The target is a DUF1311 domain-containing protein from Massilia, and the sequence here may be just one domain of it. The site is a mostly helical surface with adjoining loops, mixing charged and hydrophobic side chains.

Target sequence: MANPAAAADDCKDPMTQYDMNRCSAKDAGREDALLNKNYKELMGKVDAQEKAQIKTVQLAWIKFRDLQCNYESDRYEGGSMQPLVHSSCLYGMTKQRNKELTAMIKEASH

Starting minibinder, 84 residues: MTKAELIIAAAKILIGVLKRQPDKRLKRSARFGQRNLEKLERGEDEKHAEDLAHFMVTFLKYEDLESEEDIGLVAEAEEILKKV

Folding the sequences together gives this model.
Amino acid sequence: MANPAAAADDCKDPMTQYDMNRCSAKDAGREDALLNKNYKELMGKVDAQEKAQIKTVQLAWIKFRDLQCNYESDRYEGGSMQPLVHSSCLYGMTKQRNKELTAMIKEASH
Amino acid sequence: MTKAELIIAAAKILIGVLKRQPDKRLKRSARFGQRNLEKLERGEDEKHAEDLAHFMVTFLKYEDLESEEDIGLVAEAEEILKKV
């Protein structure tokens, strides 16, 4: 019997690999949104010279993350696991970067 | 031990570590892992269960596990999977 309330965005208990992949991608998307928020906040707290340096670092880091997670997920090629590995990699790397950005924001606020 | 028995042994360890973590994402992964373990115990989806076990090792290595016991259990599960 279908559970209409569970179909919206209930990621407590995904039943299939497809559902697990979708839930992991949503987690990665939320963390990416936080990344963009933290980056904008940091940019608002630093001078023009530091803005240019931070932008260069951030763009290089984003490229590194994307390349790393493609590399890691390619090891699961041909299987339904590949999207889960990819989004889980994105989540983990982005969460760590968000910790770094938060620390930078704290330092810039002193 | 058979390939399936090794995967089952490793998966049981990894699911236990996942269950102990406070993060809801990891508990969700434990529940998903448990369902797939039960399929393998019925003789189903062995390749998927193997891939999921390797994923759980990789996933847990990237987490900031605080328990030395849990870190050791992940390493033990990884050693079991090398025999697969």

Nothing here rests on experimental affinity data; the structures and outcomes are all predictions. Each mutant is made from, and compared with, the best design so far, which I call the parent.

## Mutant 1: R28S

R28, on binder helix 2, lies against target P14 and M20 and forms a salt bridge with D27. All told, R28S is predicted to bind more weakly. Serine keeps P14 and hydrogen-bonds to the target's K12 backbone, but losing M20 and D27 probably outweighs this and the contacts gained elsewhere.

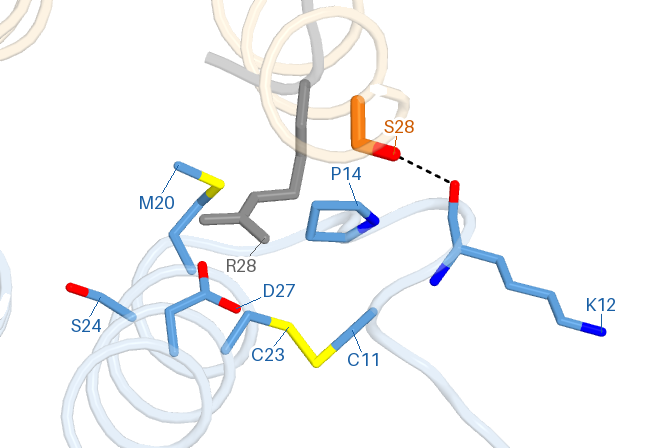
R28S near target P14, M20 and D27, with the old side chain gray, the new one orange and target residues blue. Dashes in these pictures mark polar contacts in a single prediction; the text goes by what most predictions agree on, which may be fewer bonds.

## Mutant 2: R25S and F32E

Also on helix 2, R25 touches target D27 and hydrogen-bonds to Y91, while F32 rests on T16, Q17 and M20. Here's the takeaway: predicted binding deteriorates sharply. No reliable pose emerges. Replacing an aromatic ring with a charge is a plausible cause, but the two effects can't be separated.

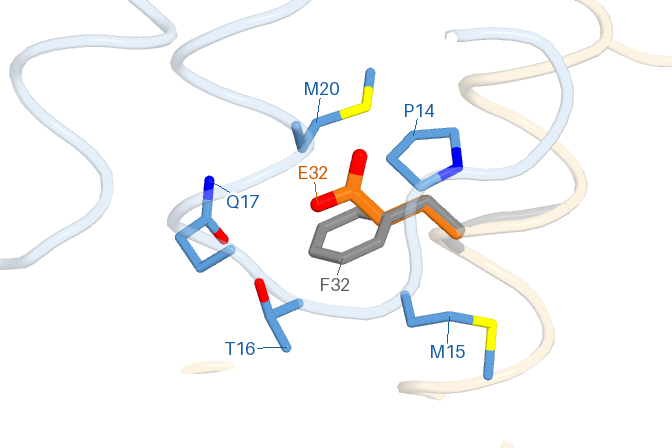
F32E overlaid on the parent's pose, near target T16, Q17 and M20.

## Mutant 3: R31E and F32I

Binder R31, next to F32, hydrogen-bonds to the target's K12 backbone and pairs with D13. This variant is expected to bind far less strongly. Its placement is uncertain; glutamate may repel D13, and isoleucine may fill the ring's space poorly.

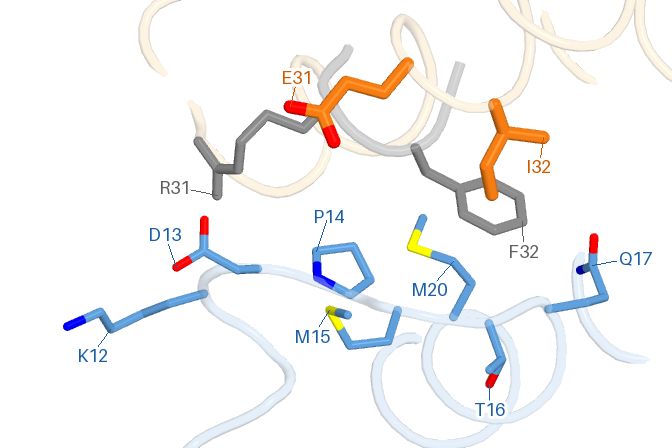
R31E and F32I with target K12, D13, Q17 and M20.

## Mutant 4: R35K and F55H

R35, on helix 2, pairs with target D13, touches M15 and hydrogen-bonds to the P14 backbone. F55, on helix 3, covers target M81, L84, V85 and S88. Overall, this variant is predicted to bind more strongly, and it becomes the parent.

Lysine keeps D13 and M15, histidine keeps all but S88, and binder R31 loses its salt bridge to D13. These losses don't explain the gain, and neither mutation can take sole credit.

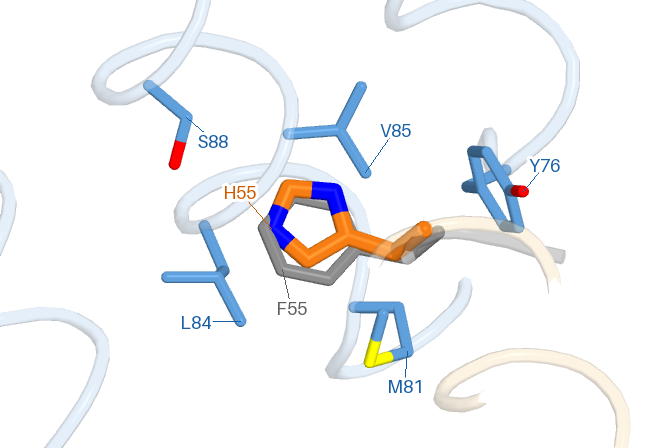
F55H with target M81, L84, V85 and S88.

## Mutant 5: K35R and H48K

Binder K35 contacts target D13 and M15; H48, on helix 3, hydrogen-bonds to target Q17 and leans on M81. The takeaway is that computed binding deteriorates. Arginine recovers the P14 backbone bond, binder R31 regains D13, and K48 keeps both partners, so the contacts offer no clear reason.

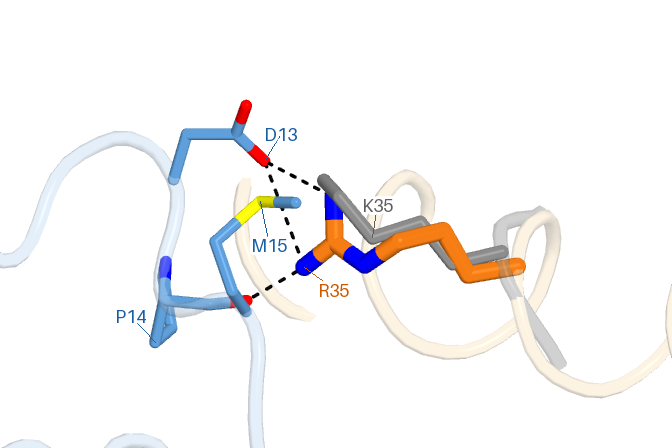
K35R beside target D13, P14 and M15.

## Mutant 6: R25E and F59L

Besides touching target D27 and Y91, binder R25 sits near the target's positive K95. F59, on helix 3, only grazes target S88. The variant is expected to bind less strongly. L59 still grazes S88, E25 keeps Y91, and binder D23 picks up Y91 and K95. However, E25 lies close to D27, probably trading one repulsion for another.

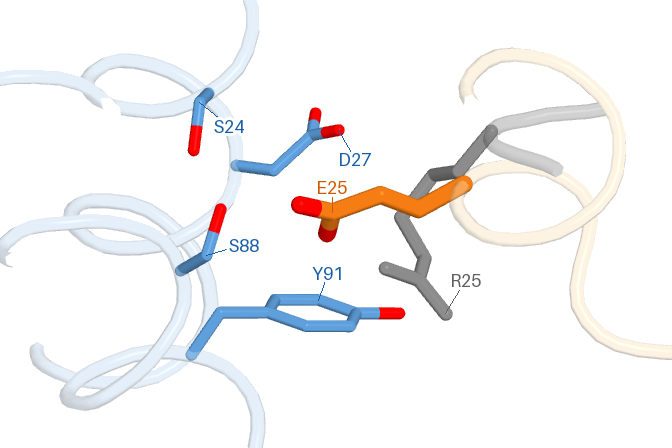
R25E with target S24, D27, S88 and Y91.

## Mutant 7: K35R and H48Q

The binder changes again at K35, by target D13 and M15, and at H48, by Q17 and M81. All told, the modelled variant binds more weakly. Both replacements keep those partners. Perhaps histidine's ring fits better than a flexible chain, though K35R may contribute.

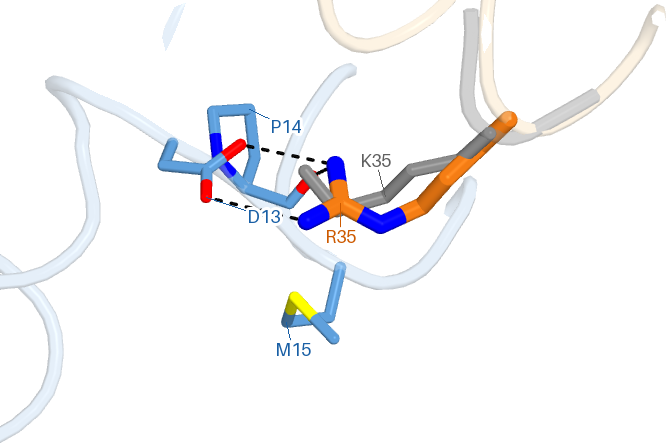
K35R with target D13, P14 and M15.

## Mutant 8: H48K

Now binder H48, which spans target Q17 and M81, changes alone. The takeaway for H48K: predicted binding deteriorates. Lysine holds Q17 but here loses M81. Since mutants 5 and 7 keep M81 and also fall behind, the ring's shape may matter more than simply making contact.

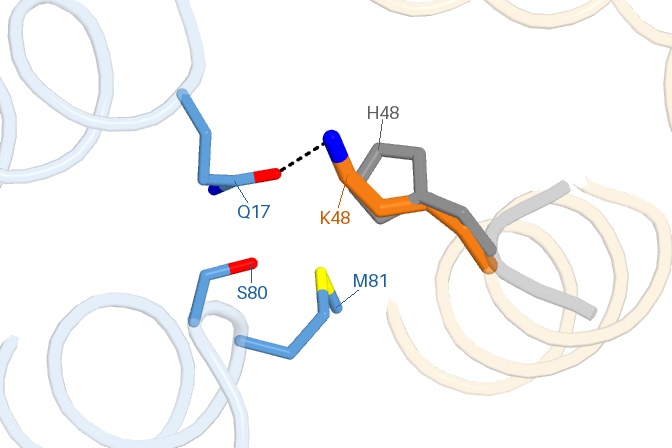
H48K beside target Q17, S80 and M81.

## Mutant 9: R25E

Binder R25, against target D27 and Y91, becomes glutamate with F59 left in place. This variant is expected to bind far less strongly. It finds no dependable pose, consistent with repulsion from D27. Why adding F59L softens the loss in mutant 6 is unclear.

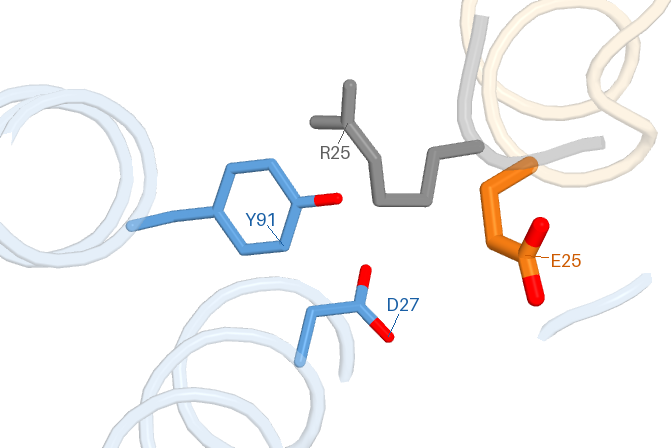
R25E overlaid on the parent's pose, near target D27 and Y91.

## Mutant 10: V74L

V74, on binder helix 4, makes no lasting contact with the target. On balance, V74L is predicted to bind about the same, and the parent stays. Leucine doesn't engage the target either, which probably explains the indifference.

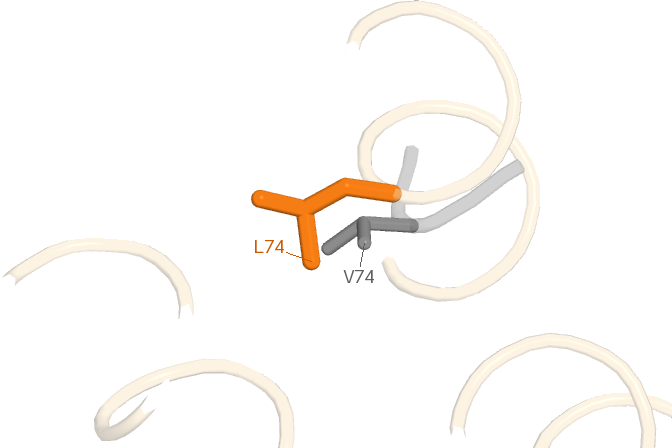
V74L, with no target residue near enough to draw.

## Mutant 11: R31W and F32R

Binder R31 holds target K12, and F32 covers T16, Q17 and M20. Here's the upshot: computed binding deteriorates badly. There is no trustworthy pose to inspect, but either tryptophan's bulk or a charge in the phenylalanine's place could disrupt the fit.

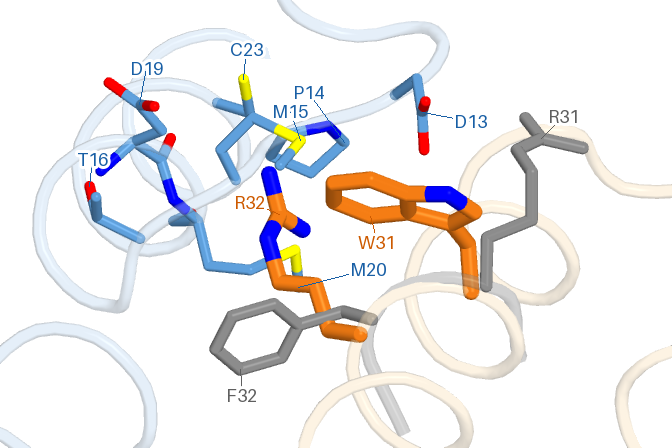
R31W and F32R overlaid on the parent's pose, near target D13, T16 and M20.

## Mutant 12: K35Q and L52E

Binder K35 pairs with target D13 and touches M15, while L52, on helix 3, rests on target M81. The variant is expected to bind much less strongly. Neither new residue holds a stable contact, and binder R28 slips off target C11 and C23, although R31 regains D13. Losing lysine's charge and leucine's packing could both hurt.

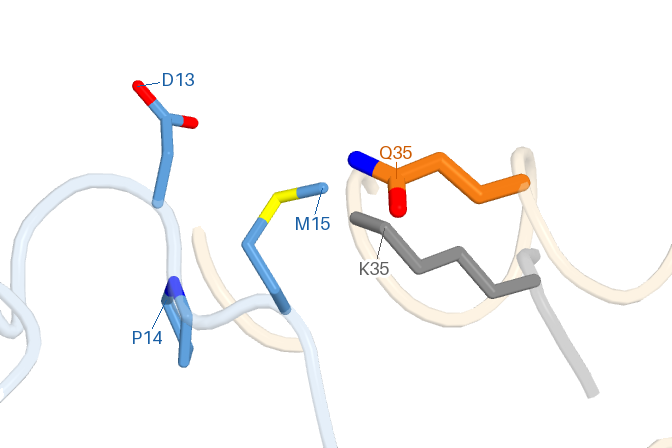
K35Q near target D13, P14 and M15.

## Mutant 13: R28K

In this parent, R28 lies along target C11, P14, M20 and C23 and pairs with D27. All told, R28K is predicted to bind far more weakly. Lysine turns toward target C11 and K12, abandoning the rest. Positive charge alone seems insufficient without arginine's reach and flat guanidinium group.

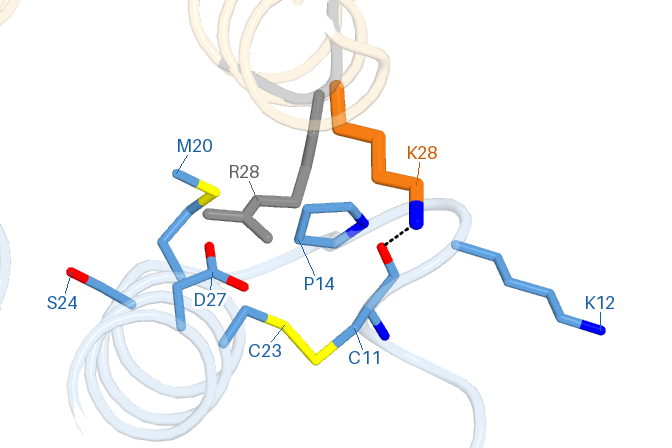
R28K with target C11, K12, M20 and D27.

## Mutant 14: F32E and H48R

Binder F32 sits on target T16, Q17 and M20, and H48 on Q17 and M81. The takeaway: modelled binding deteriorates steeply. The binder docks differently, with E32 at target G79, S80 and M81, and R48 at R75 and Y76. That shift suggests the original arrangement can't accommodate the pair.

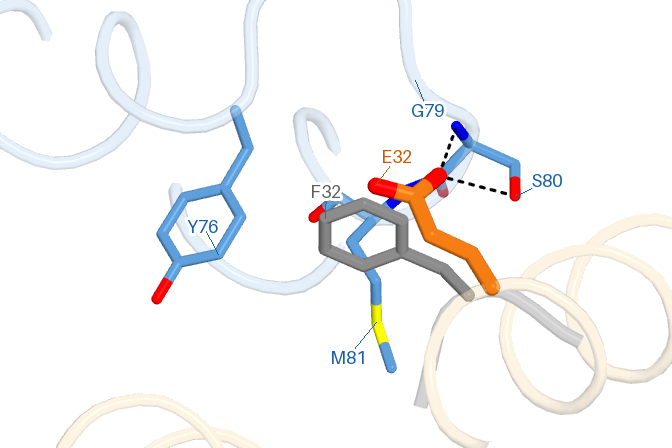
F32E near target G79, S80 and M81, with the parent overlaid on the new pose.

## Mutant 15: L52S

Binder L52 touches just target M81. The L52S variant is expected to bind far less strongly. Serine makes no stable contact, and binder H48 loses M81 too, so leucine likely supports the surrounding hydrophobic packing. This would also fit mutant 12.

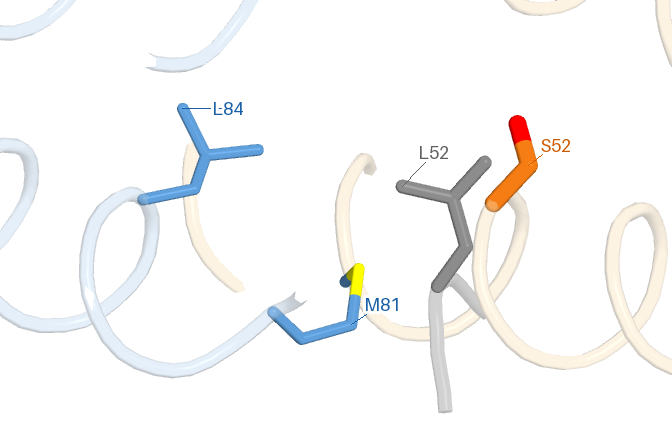
L52S beside target M81 and L84.

## Mutant 16: R25A

Binder R25 touches target D27 and hydrogen-bonds to Y91, with K95 nearby. Overall, R25A is predicted to bind far more strongly, and it becomes the parent.

Alanine still touches Y91, and the binder's loop residue D23 now hydrogen-bonds to Y91, lies against it and forms a salt bridge with K95. A small neutral side chain probably makes room for D23 while repelling neither K95 nor D27. Mutant 6 gains the same D23 contacts, but puts a negative charge beside D27. Serine is small too, but in mutant 2 any benefit may be masked by F32E.

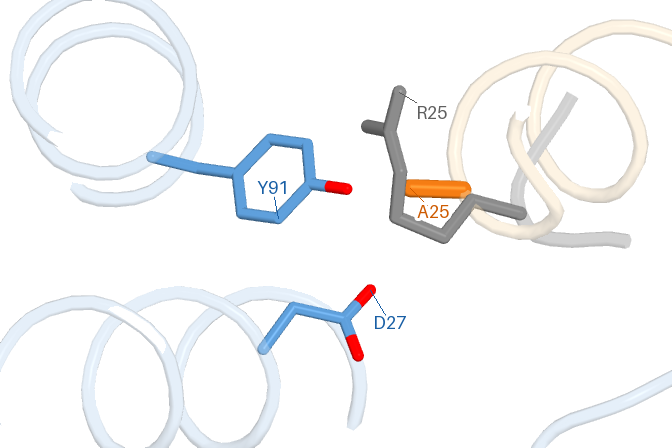
R25A with target D27 and Y91.

## Mutant 17: F32D and F59D

Binder F32 covers target T16, Q17 and M20, and F59 now rests on S88 and Y91. Here's the takeaway: predicted binding deteriorates severely. No convincing pose is found, plausibly because short, charged aspartates can't supply aromatic packing and are costly to bury.

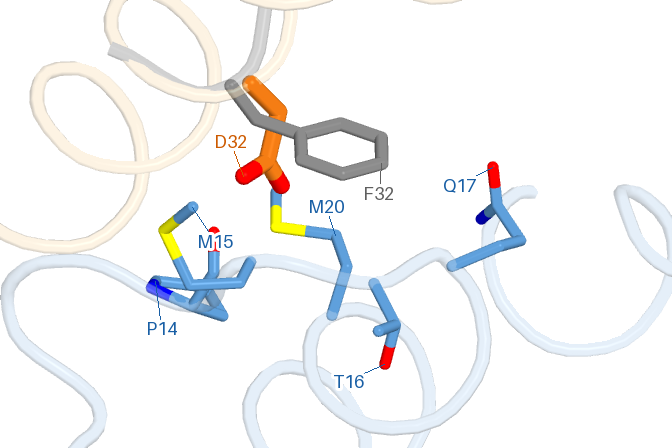
F32D overlaid on the parent's pose, near target T16, Q17 and M20.

## Mutant 18: R28H

Binder R28 reaches across target C11, P14, M20 and C23 to D27. The R28H variant is expected to bind far less strongly. Its docking is unresolved; histidine, shorter and mostly neutral, probably can't maintain the salt bridge.

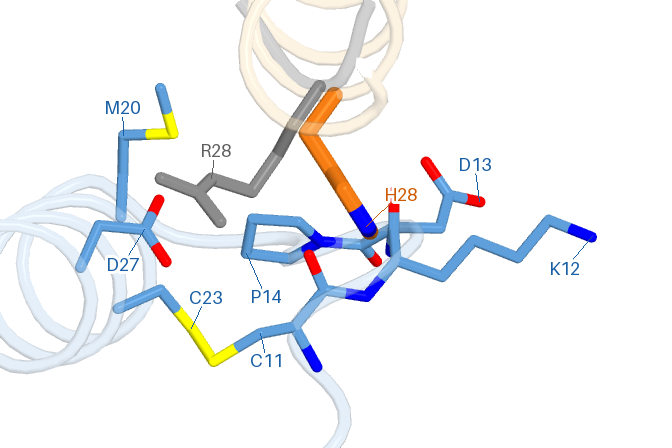
R28H overlaid on the parent's pose, near target P14, M20, C23 and D27.

## What this target wants

The best design is mutant 16, carrying R25A, R35K and F55H. It has a confidently modelled interface and is predicted to bind far better than the start.

Final sequence: MTKAELIIAAAKILIGVLKRQPDKALKRSARFGQKNLEKLERGEDEKHAEDLAHHMVTFLKYEDLESEEDIGLVAEAEEILKKV

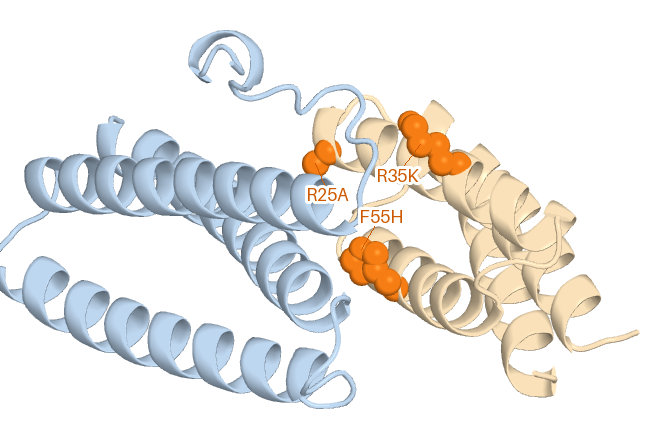
The final complex, with the target pale blue, the binder pale orange and side chains that differ from the start as orange spheres.

On binder helix 2, the predictions favor arginine at 28, reaching target D27; serine, lysine and histidine all do worse. They favor alanine at 25, with binder D23 engaging target Y91 and K95. Phenylalanine at 32 looks worth keeping, although every replacement comes with a second mutation.

On helix 3, they favor histidine at 48 and a hydrophobic leucine at 52, both against target M81. Binder K35 and H55 are supported as a pair. Binder F59 and Y62 add aromatic packing, while E63 and D64 pair with target K95 and K99, though none of these four is tested alone.

The changes to avoid, on these predictions, are a charge of either sign at binder position 25, anything shorter than arginine at 28, flexible replacements at 48, polar residues at 52 and, more tentatively, charges at 32.